Designing a minibinder against a Deinococcus DUF5063 protein

The target is a DUF5063 domain-containing protein from Deinococcus, possibly just one domain of it.

Target sequence: MDQQTAQELMTHIVAPAFELFVERRNASLLELDFALLALSNAVSHFPNISDWPDDAESSLDYAVLSAEISRHWPELGLYDLNTGEGLTDHSSEIGDAIDDLADIALDLGRSLEIAHVNVSGAVSQLRFWYDAHWDDHAADLRKHLTWLLNK

Starting minibinder sequence: MEEVKEFVKDEEDREEVIAFLREYVETGDLEFLKEGVKYLRRKMRDHEGFRQLQKYIDKLVRENAKRR

Structure prediction before any mutation:
């Protein structure tokens, strides 16, 4: 992938999603759900990694991201991981919507940091971690958002 | 691969992940890394442990690339 195309993906897809997830501004839960779908669809077409980018010092901290997300998204909490619905006495596995969003945001933020030195590598490494890790977080969170939006 | 003990506590899970990582080291095929991570993501919701796995994988890939 050429550098200009990779930079456009980081600028127009990854950075706006990161800012939305962490800072929210005036976004609704519906806008969050749509952004997760749009991000997932876009990242699923990013090129597969063939050359691992050099390590970059990360300024990101999960606890800081998690706290910021929790403050901006008070509607998000624990949920039934199997159904996406609110917890009941019968819930056997518990999802955490703040954790879902924080894990996704952490990977987006790391990719944005790597992009400063290797934008093509940032794009393909984000695809790798989407496939390996946070596609599940996004899917689980979207299931919960569907319930929140229709209850 | 002693470092895996520090963030994957279950011995059976640790053995599976180490097997996938060894396949990656021997073959250079990144799909083995992806399969090892996917194995753990279904069993592990510990964000701290998973971040340590990500760091380990970054290190492992860089070390393996130097050998080629």

All structures and binding changes described here are computed predictions, and none has been measured.

The first design makes K38P + D58F in the starting binder and ranks far worse than that initial reference. In the binder's third helix, Lys38 rests against the target's Ala132, which proline hardly reaches. In the fourth helix, Asp58 hydrogen-bonds to the target's Trp52, and phenylalanine trades this bond for packing against Trp52, Ile114 and Gln125. Proline can disrupt a helix and phenylalanine removes a polar anchor, so either could be responsible.

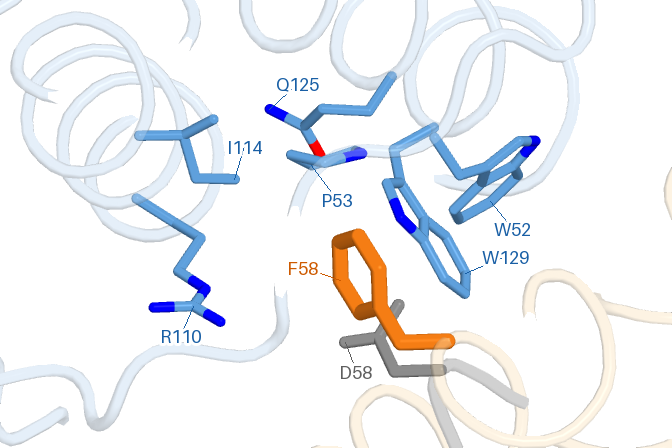
D58F near the target's Trp52, Ile114 and Gln125, with the old side chain gray, the new one orange and target residues blue. The close-ups each come from a single predicted structure, whose polar contacts are dashed; the text follows the consensus of the predictions, so the two can differ.

With L30K + K34S, both in the third helix, binding is predicted to weaken sharply. Leu30 lies against the target's Ile49 and Trp52, whereas lysine leaves them for Phe128. Lys34 stretches over the target's Phe128, Asp131 and Ala132 and forms a salt bridge with Asp131, while serine keeps only Ala132. Hydrophobic packing and a charge pair disappear together, and their costs cannot be separated here.

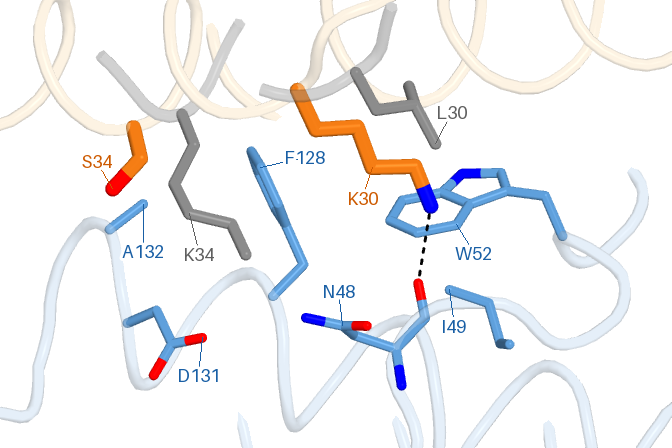
L30K + K34S with the target's Ile49, Trp52, Phe128, Asp131 and Ala132.

K34S alone is also a large predicted loss. The short serine only grazes the target's Phe128, Asp131 and Ala132, and the salt bridge is gone. Lysine probably fits because it does two jobs: its carbon chain covers the target surface while its charged tip meets an aspartate.

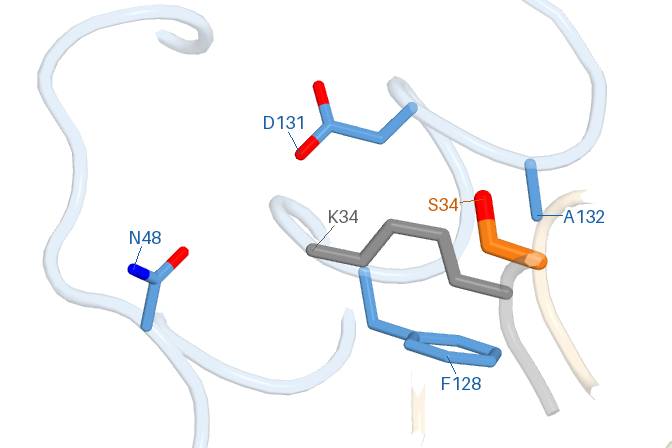
K34S beside the target's Phe128, Asp131 and Ala132.

F50H + Q54M, in the fourth helix, ranks about level with the reference. Histidine sits against the target's His133, as Phe50 does. Methionine gives up the hydrogen bond from Gln54 to the target's Asp107, but keeps the packing on Trp129 and extends it to His133. The substitutions may each be harmless or may offset one another, and neither is kept.

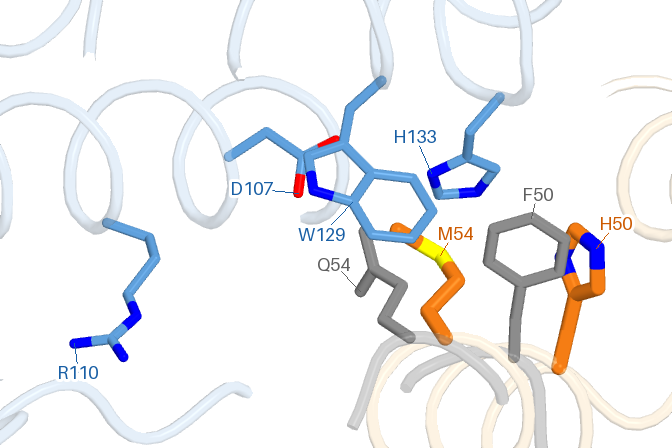
F50H + Q54M among the target's Asp107, Trp129 and His133.

D58E leaves predicted binding essentially unchanged. The longer acid loses the hydrogen bond to the target's Trp52 but packs against that ring, hydrogen-bonds to Gln125 and Trp129, and forms a salt bridge with Arg110. Like aspartate, it sits near the target's negative Asp55. A carboxylate seems able to find partners here at either length, though the richer contacts bring no advantage and Asp58 stays.

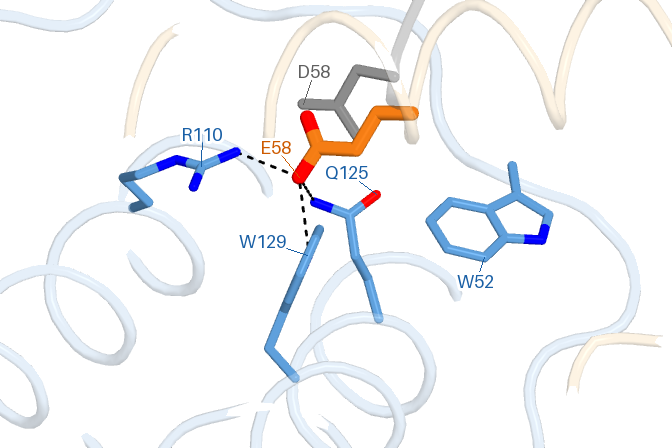
D58E with the target's Trp52, Arg110, Gln125 and Trp129.

R62M is computed to be unfavorable. From the fourth helix, Arg62 reaches an acidic target loop, where it hydrogen-bonds to the backbone of Pro53, packs on Asp54 and Asp55, and pairs its charge with Asp54. Methionine retains only the packing on Asp54. A long side chain is apparently not enough for this loop without a positive, hydrogen-bonding end.

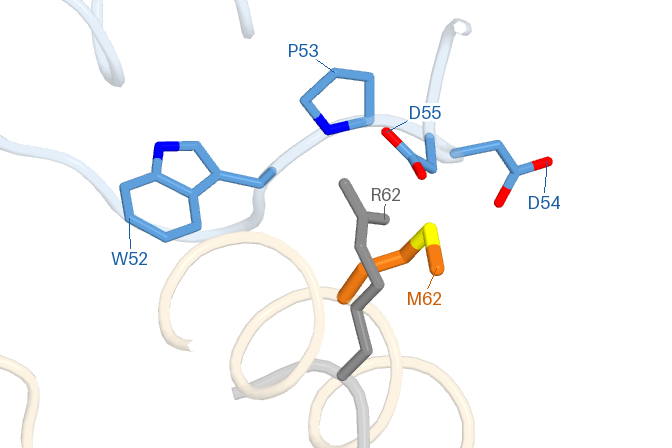
R62M beside the target's Pro53, Asp54 and Asp55.

For R41A, the ranking hardly moves. Arg41, in the third helix, looks important: it hydrogen-bonds to the target backbone at Asp131 and Ala132, packs on His133 and its neighbors, and forms salt bridges with Asp135 and Asp136. Alanine touches only His133. However, the binder's Lys38 takes over both salt bridges and the bond to Asp131, which may explain why arginine is dispensable. The reference is unchanged.

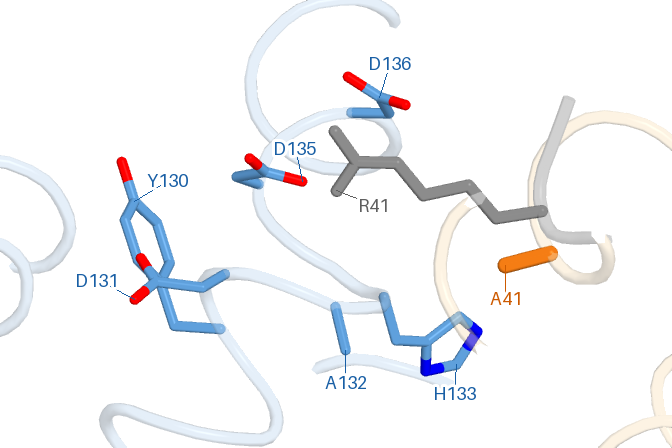
R41A near the target's Asp131, Ala132, His133, Asp135 and Asp136.

V37I + R41V is predicted to weaken binding. Also in the third helix, Val37 packs on the target's Trp129 and Ala132, and isoleucine adds Phe128. Valine at 41 keeps only His133, like alanine, but this time the binder's Lys38 does not pick up the salt bridges. That missing compensation could matter, as could the extra bulk at 37.

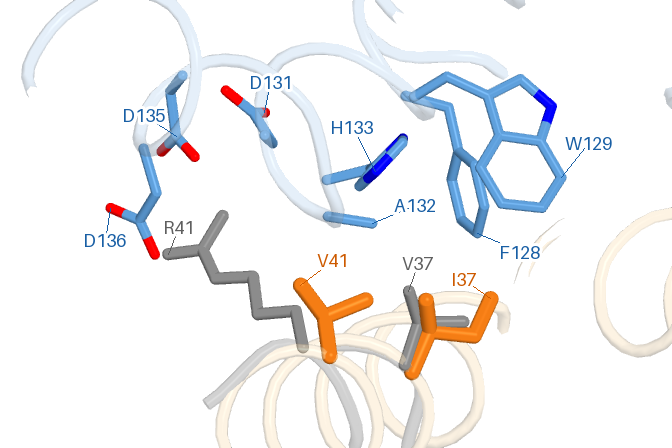
V37I + R41V with the target's Phe128, Trp129, Ala132 and His133.

F50Y ranks worse than the reference. Tyrosine preserves the packing of Phe50 on the target's His133, adds a hydrogen bond to it and also touches Trp129. These contacts do not explain the result, a reminder that a new hydrogen bond need not improve a design.

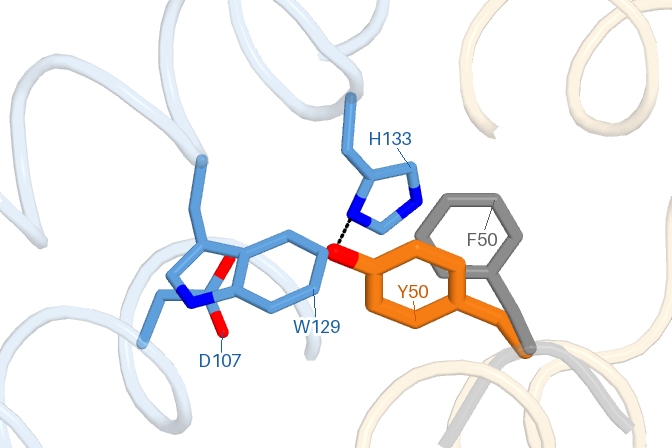
F50Y beside the target's Trp129 and His133.

A large predicted loss follows from D58M + V61Y, both in the fourth helix. Methionine packs on the target's Trp52 and Gln125 but lacks the hydrogen bond that Asp58 makes. Tyrosine keeps the contact of Val61 with Trp52 and reaches Ile49, while the binder's Leu30 and Ile57 both lose Trp52. Crowding around that ring, removal of the acid, or both may be at fault.

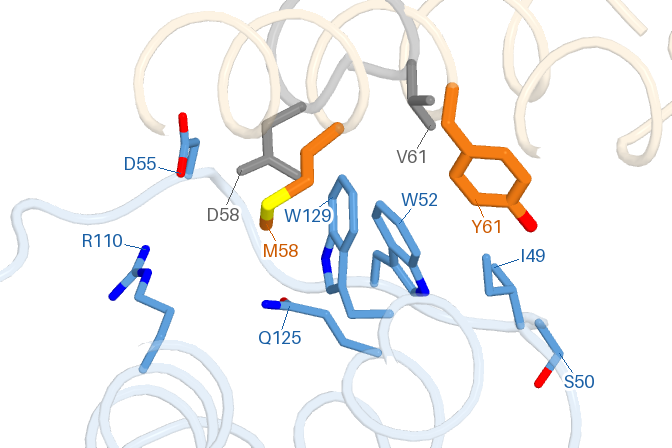
D58M + V61Y around the target's Ile49, Trp52 and Gln125.

L40A + A65K is predicted to strengthen binding and becomes the new reference. Position 40, in the third helix, has no lasting target contact as leucine or alanine. Ala65, in the fourth helix, has none either, but lysine forms a salt bridge with the target's Asp51 and hydrogen-bonds to the backbone of Trp52. This added hold on the acidic loop is the likelier cause, although an indirect effect of L40A cannot be excluded.

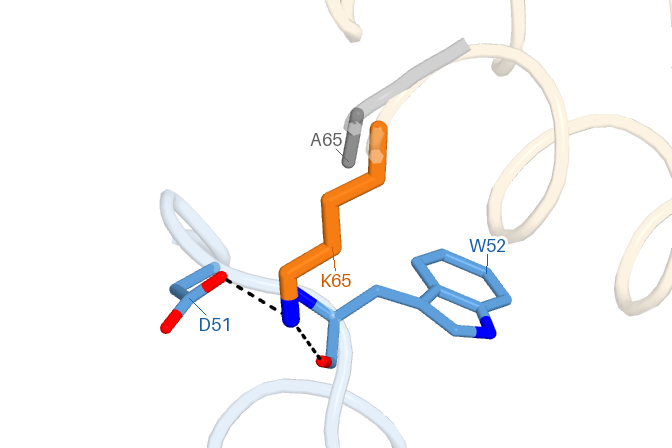
A65K beside the target's Asp51 and Trp52.

Against the new reference, Q54Y is computed to be unfavorable. Like glutamine, tyrosine hydrogen-bonds to the target's Asp107 and packs on Trp129, and it adds a hydrogen bond to Trp129. No lost contact accounts for the outcome. Perhaps the rigid ring fits this space less comfortably than flexible glutamine or methionine.

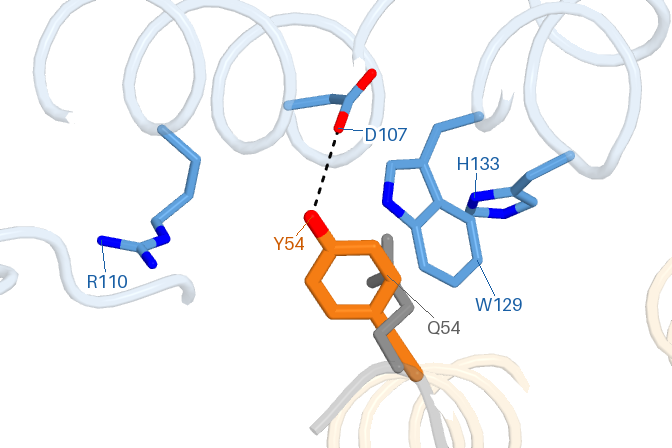
Q54Y with the target's Asp107 and Trp129.

R51N + V61N also ranks worse. In the fourth helix, Arg51 lies against the target's Tyr62 and Leu106 and forms a salt bridge with Asp103. Asparagine is neutral and scarcely reaches this patch. At 61, asparagine still contacts the target's Trp52, but offers the ring a polar amide in place of hydrophobic valine. Either change could plausibly contribute.

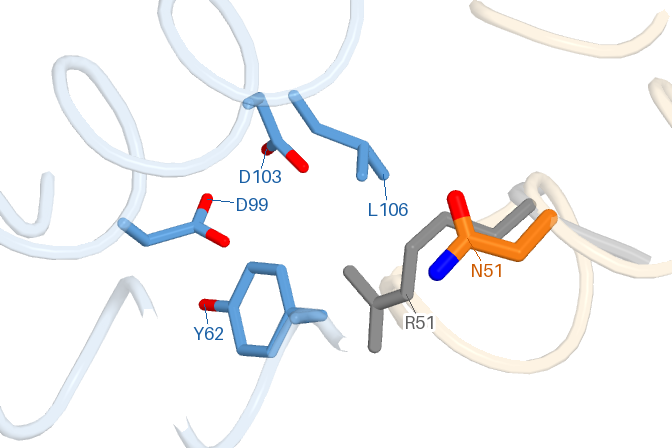
R51N near the target's Tyr62, Asp103 and Leu106.

K34S, now made in the reference carrying L40A + A65K, is again a predicted loss, though a smaller one than before. Serine stays against the target's Phe128 but loses both the packing and the salt bridge with Asp131. The same direction in two backgrounds strengthens the case for lysine here.

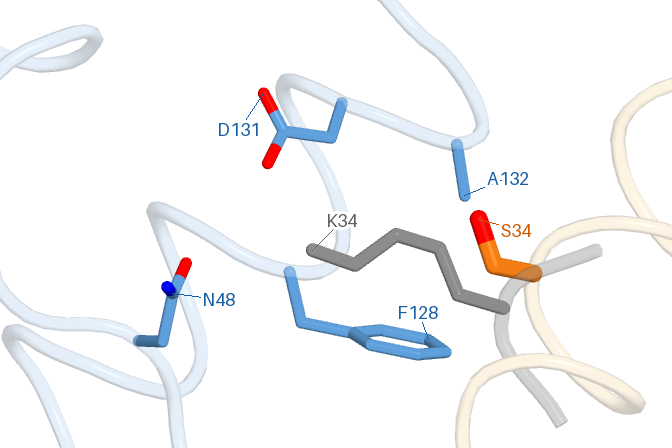
K34S with the target's Phe128 and Asp131.

With R41P + V61I, binding is predicted to weaken. Proline loses all of the steady contacts of Arg41, including packing on the target's His133, while isoleucine meets Trp52 as valine does. The binder's Lys38 takes over the salt bridges with Asp135 and Asp136, as it does with R41A, yet the design still falls behind. Helix distortion or the lost His133 contact may be why, but V61I is not tested separately.

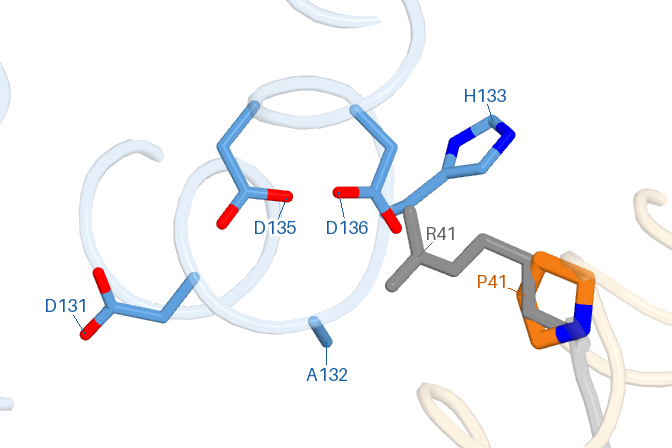
R41P near the target's His133, Asp135 and Asp136.

D58S ranks far worse. Serine loses the hydrogen bond to the target's Trp52 and makes only glancing contact with the surrounding residues, and the binder's Leu30 also comes off Trp52. This single substitution shows how much position 58 matters to the prediction. Since glutamate is tolerated, and the phenylalanine and methionine designs fare badly, the site probably needs a carboxylate despite the target's nearby Asp55.

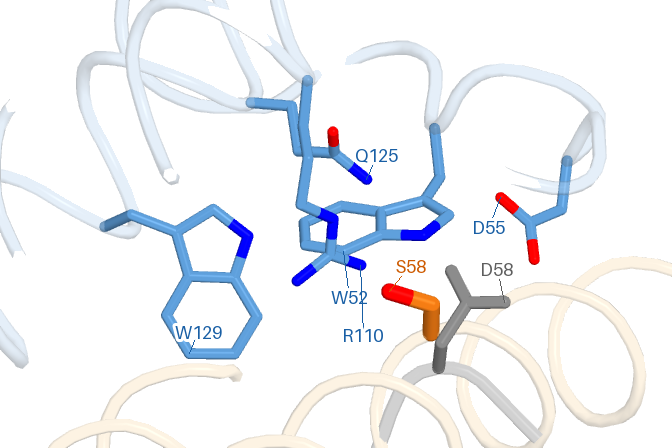
D58S among the target's Trp52, Asp55, Gln125 and Trp129.

Q54K is a predicted gain and is carried into the reference. Lysine turns the hydrogen bond with the target's Asp107 into a salt bridge, keeps the packing on Trp129, and both packs on and hydrogen-bonds to His133. Methionine also reaches both rings and tyrosine also bonds to Asp107, but neither design improves. The advantage likely lies in combining a flexible chain with a positive tip.

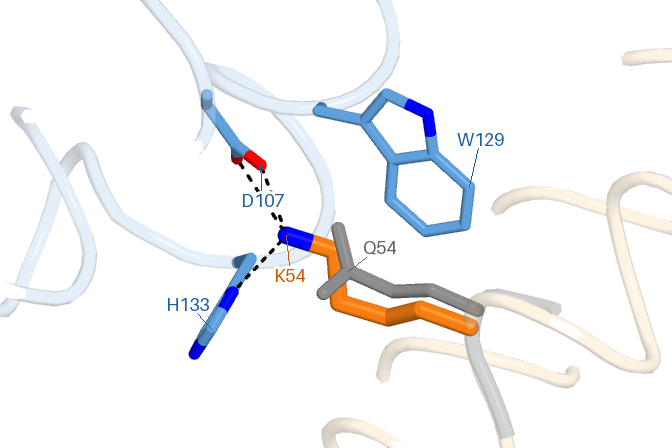
Q54K with the target's Asp107, Trp129 and His133.

R14A + R41F is computed to be favorable, and both substitutions are kept. Position 14, in the second helix, has no steady target contact before or after. Phenylalanine at 41 gives up the arginine's salt bridge with the target's Asp136 and its bond to the His133 backbone, but packs across His133, Asp136 and His137. Meanwhile the binder's Lys38 pairs with Asp135 and Asp136. The ring probably adds surface that alanine cannot while lysine supplies the charge, though R14A may contribute too.

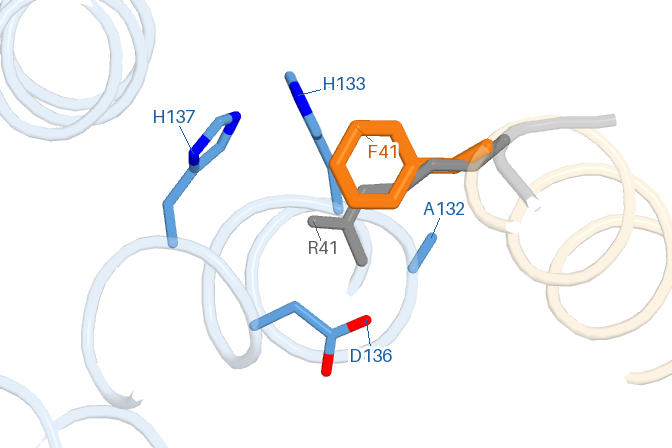
R41F beside the target's His133, Asp136 and His137.

This last design is the best overall. It carries R14A + L40A + R41F + Q54K + A65K, ranks far better than the start and has a confidently predicted interface.

Final sequence: MEEVKEFVKDEEDAEEVIAFLREYVETGDLEFLKEGVKYAFRKMRDHEGFRQLKKYIDKLVRENKKRR

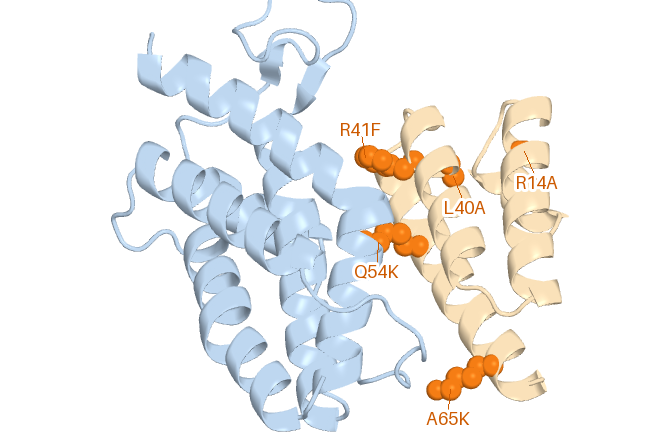
The final complex, with the target pale blue, the binder pale orange and side chains that differ from the start as orange spheres.

The predictions favor a binder whose third and fourth helices cover the target's exposed rings and meet its many aspartates with long, positive side chains. Single substitutions support Lys34 for the target's Asp131, Lys54 for Asp107 and Arg62 for Asp54. Paired substitutions suggest the same for Arg51 near Asp103 and Lys65 near Asp51. The binder's Lys38 serves Asp135 and Asp136 in the final model. Position 58 is the exception, favoring aspartate or glutamate beside the target's Trp52.

Among the hydrophobic positions, the best design keeps Leu30 and Val61 on the target's Trp52, Val37 on Ala132, and Phe41 and Phe50 on His133, although only position 50 has its final residue compared by a single substitution. The predictions argue against serine at 34 or 58, methionine at 62, and tyrosine at 50 or 54. Less directly, they warn against proline in the third helix and against bulky hydrophobic residues at 58 or 61. Extra contacts alone do not reliably help, and the best-ranked design pairs its packing with charges that complement the target.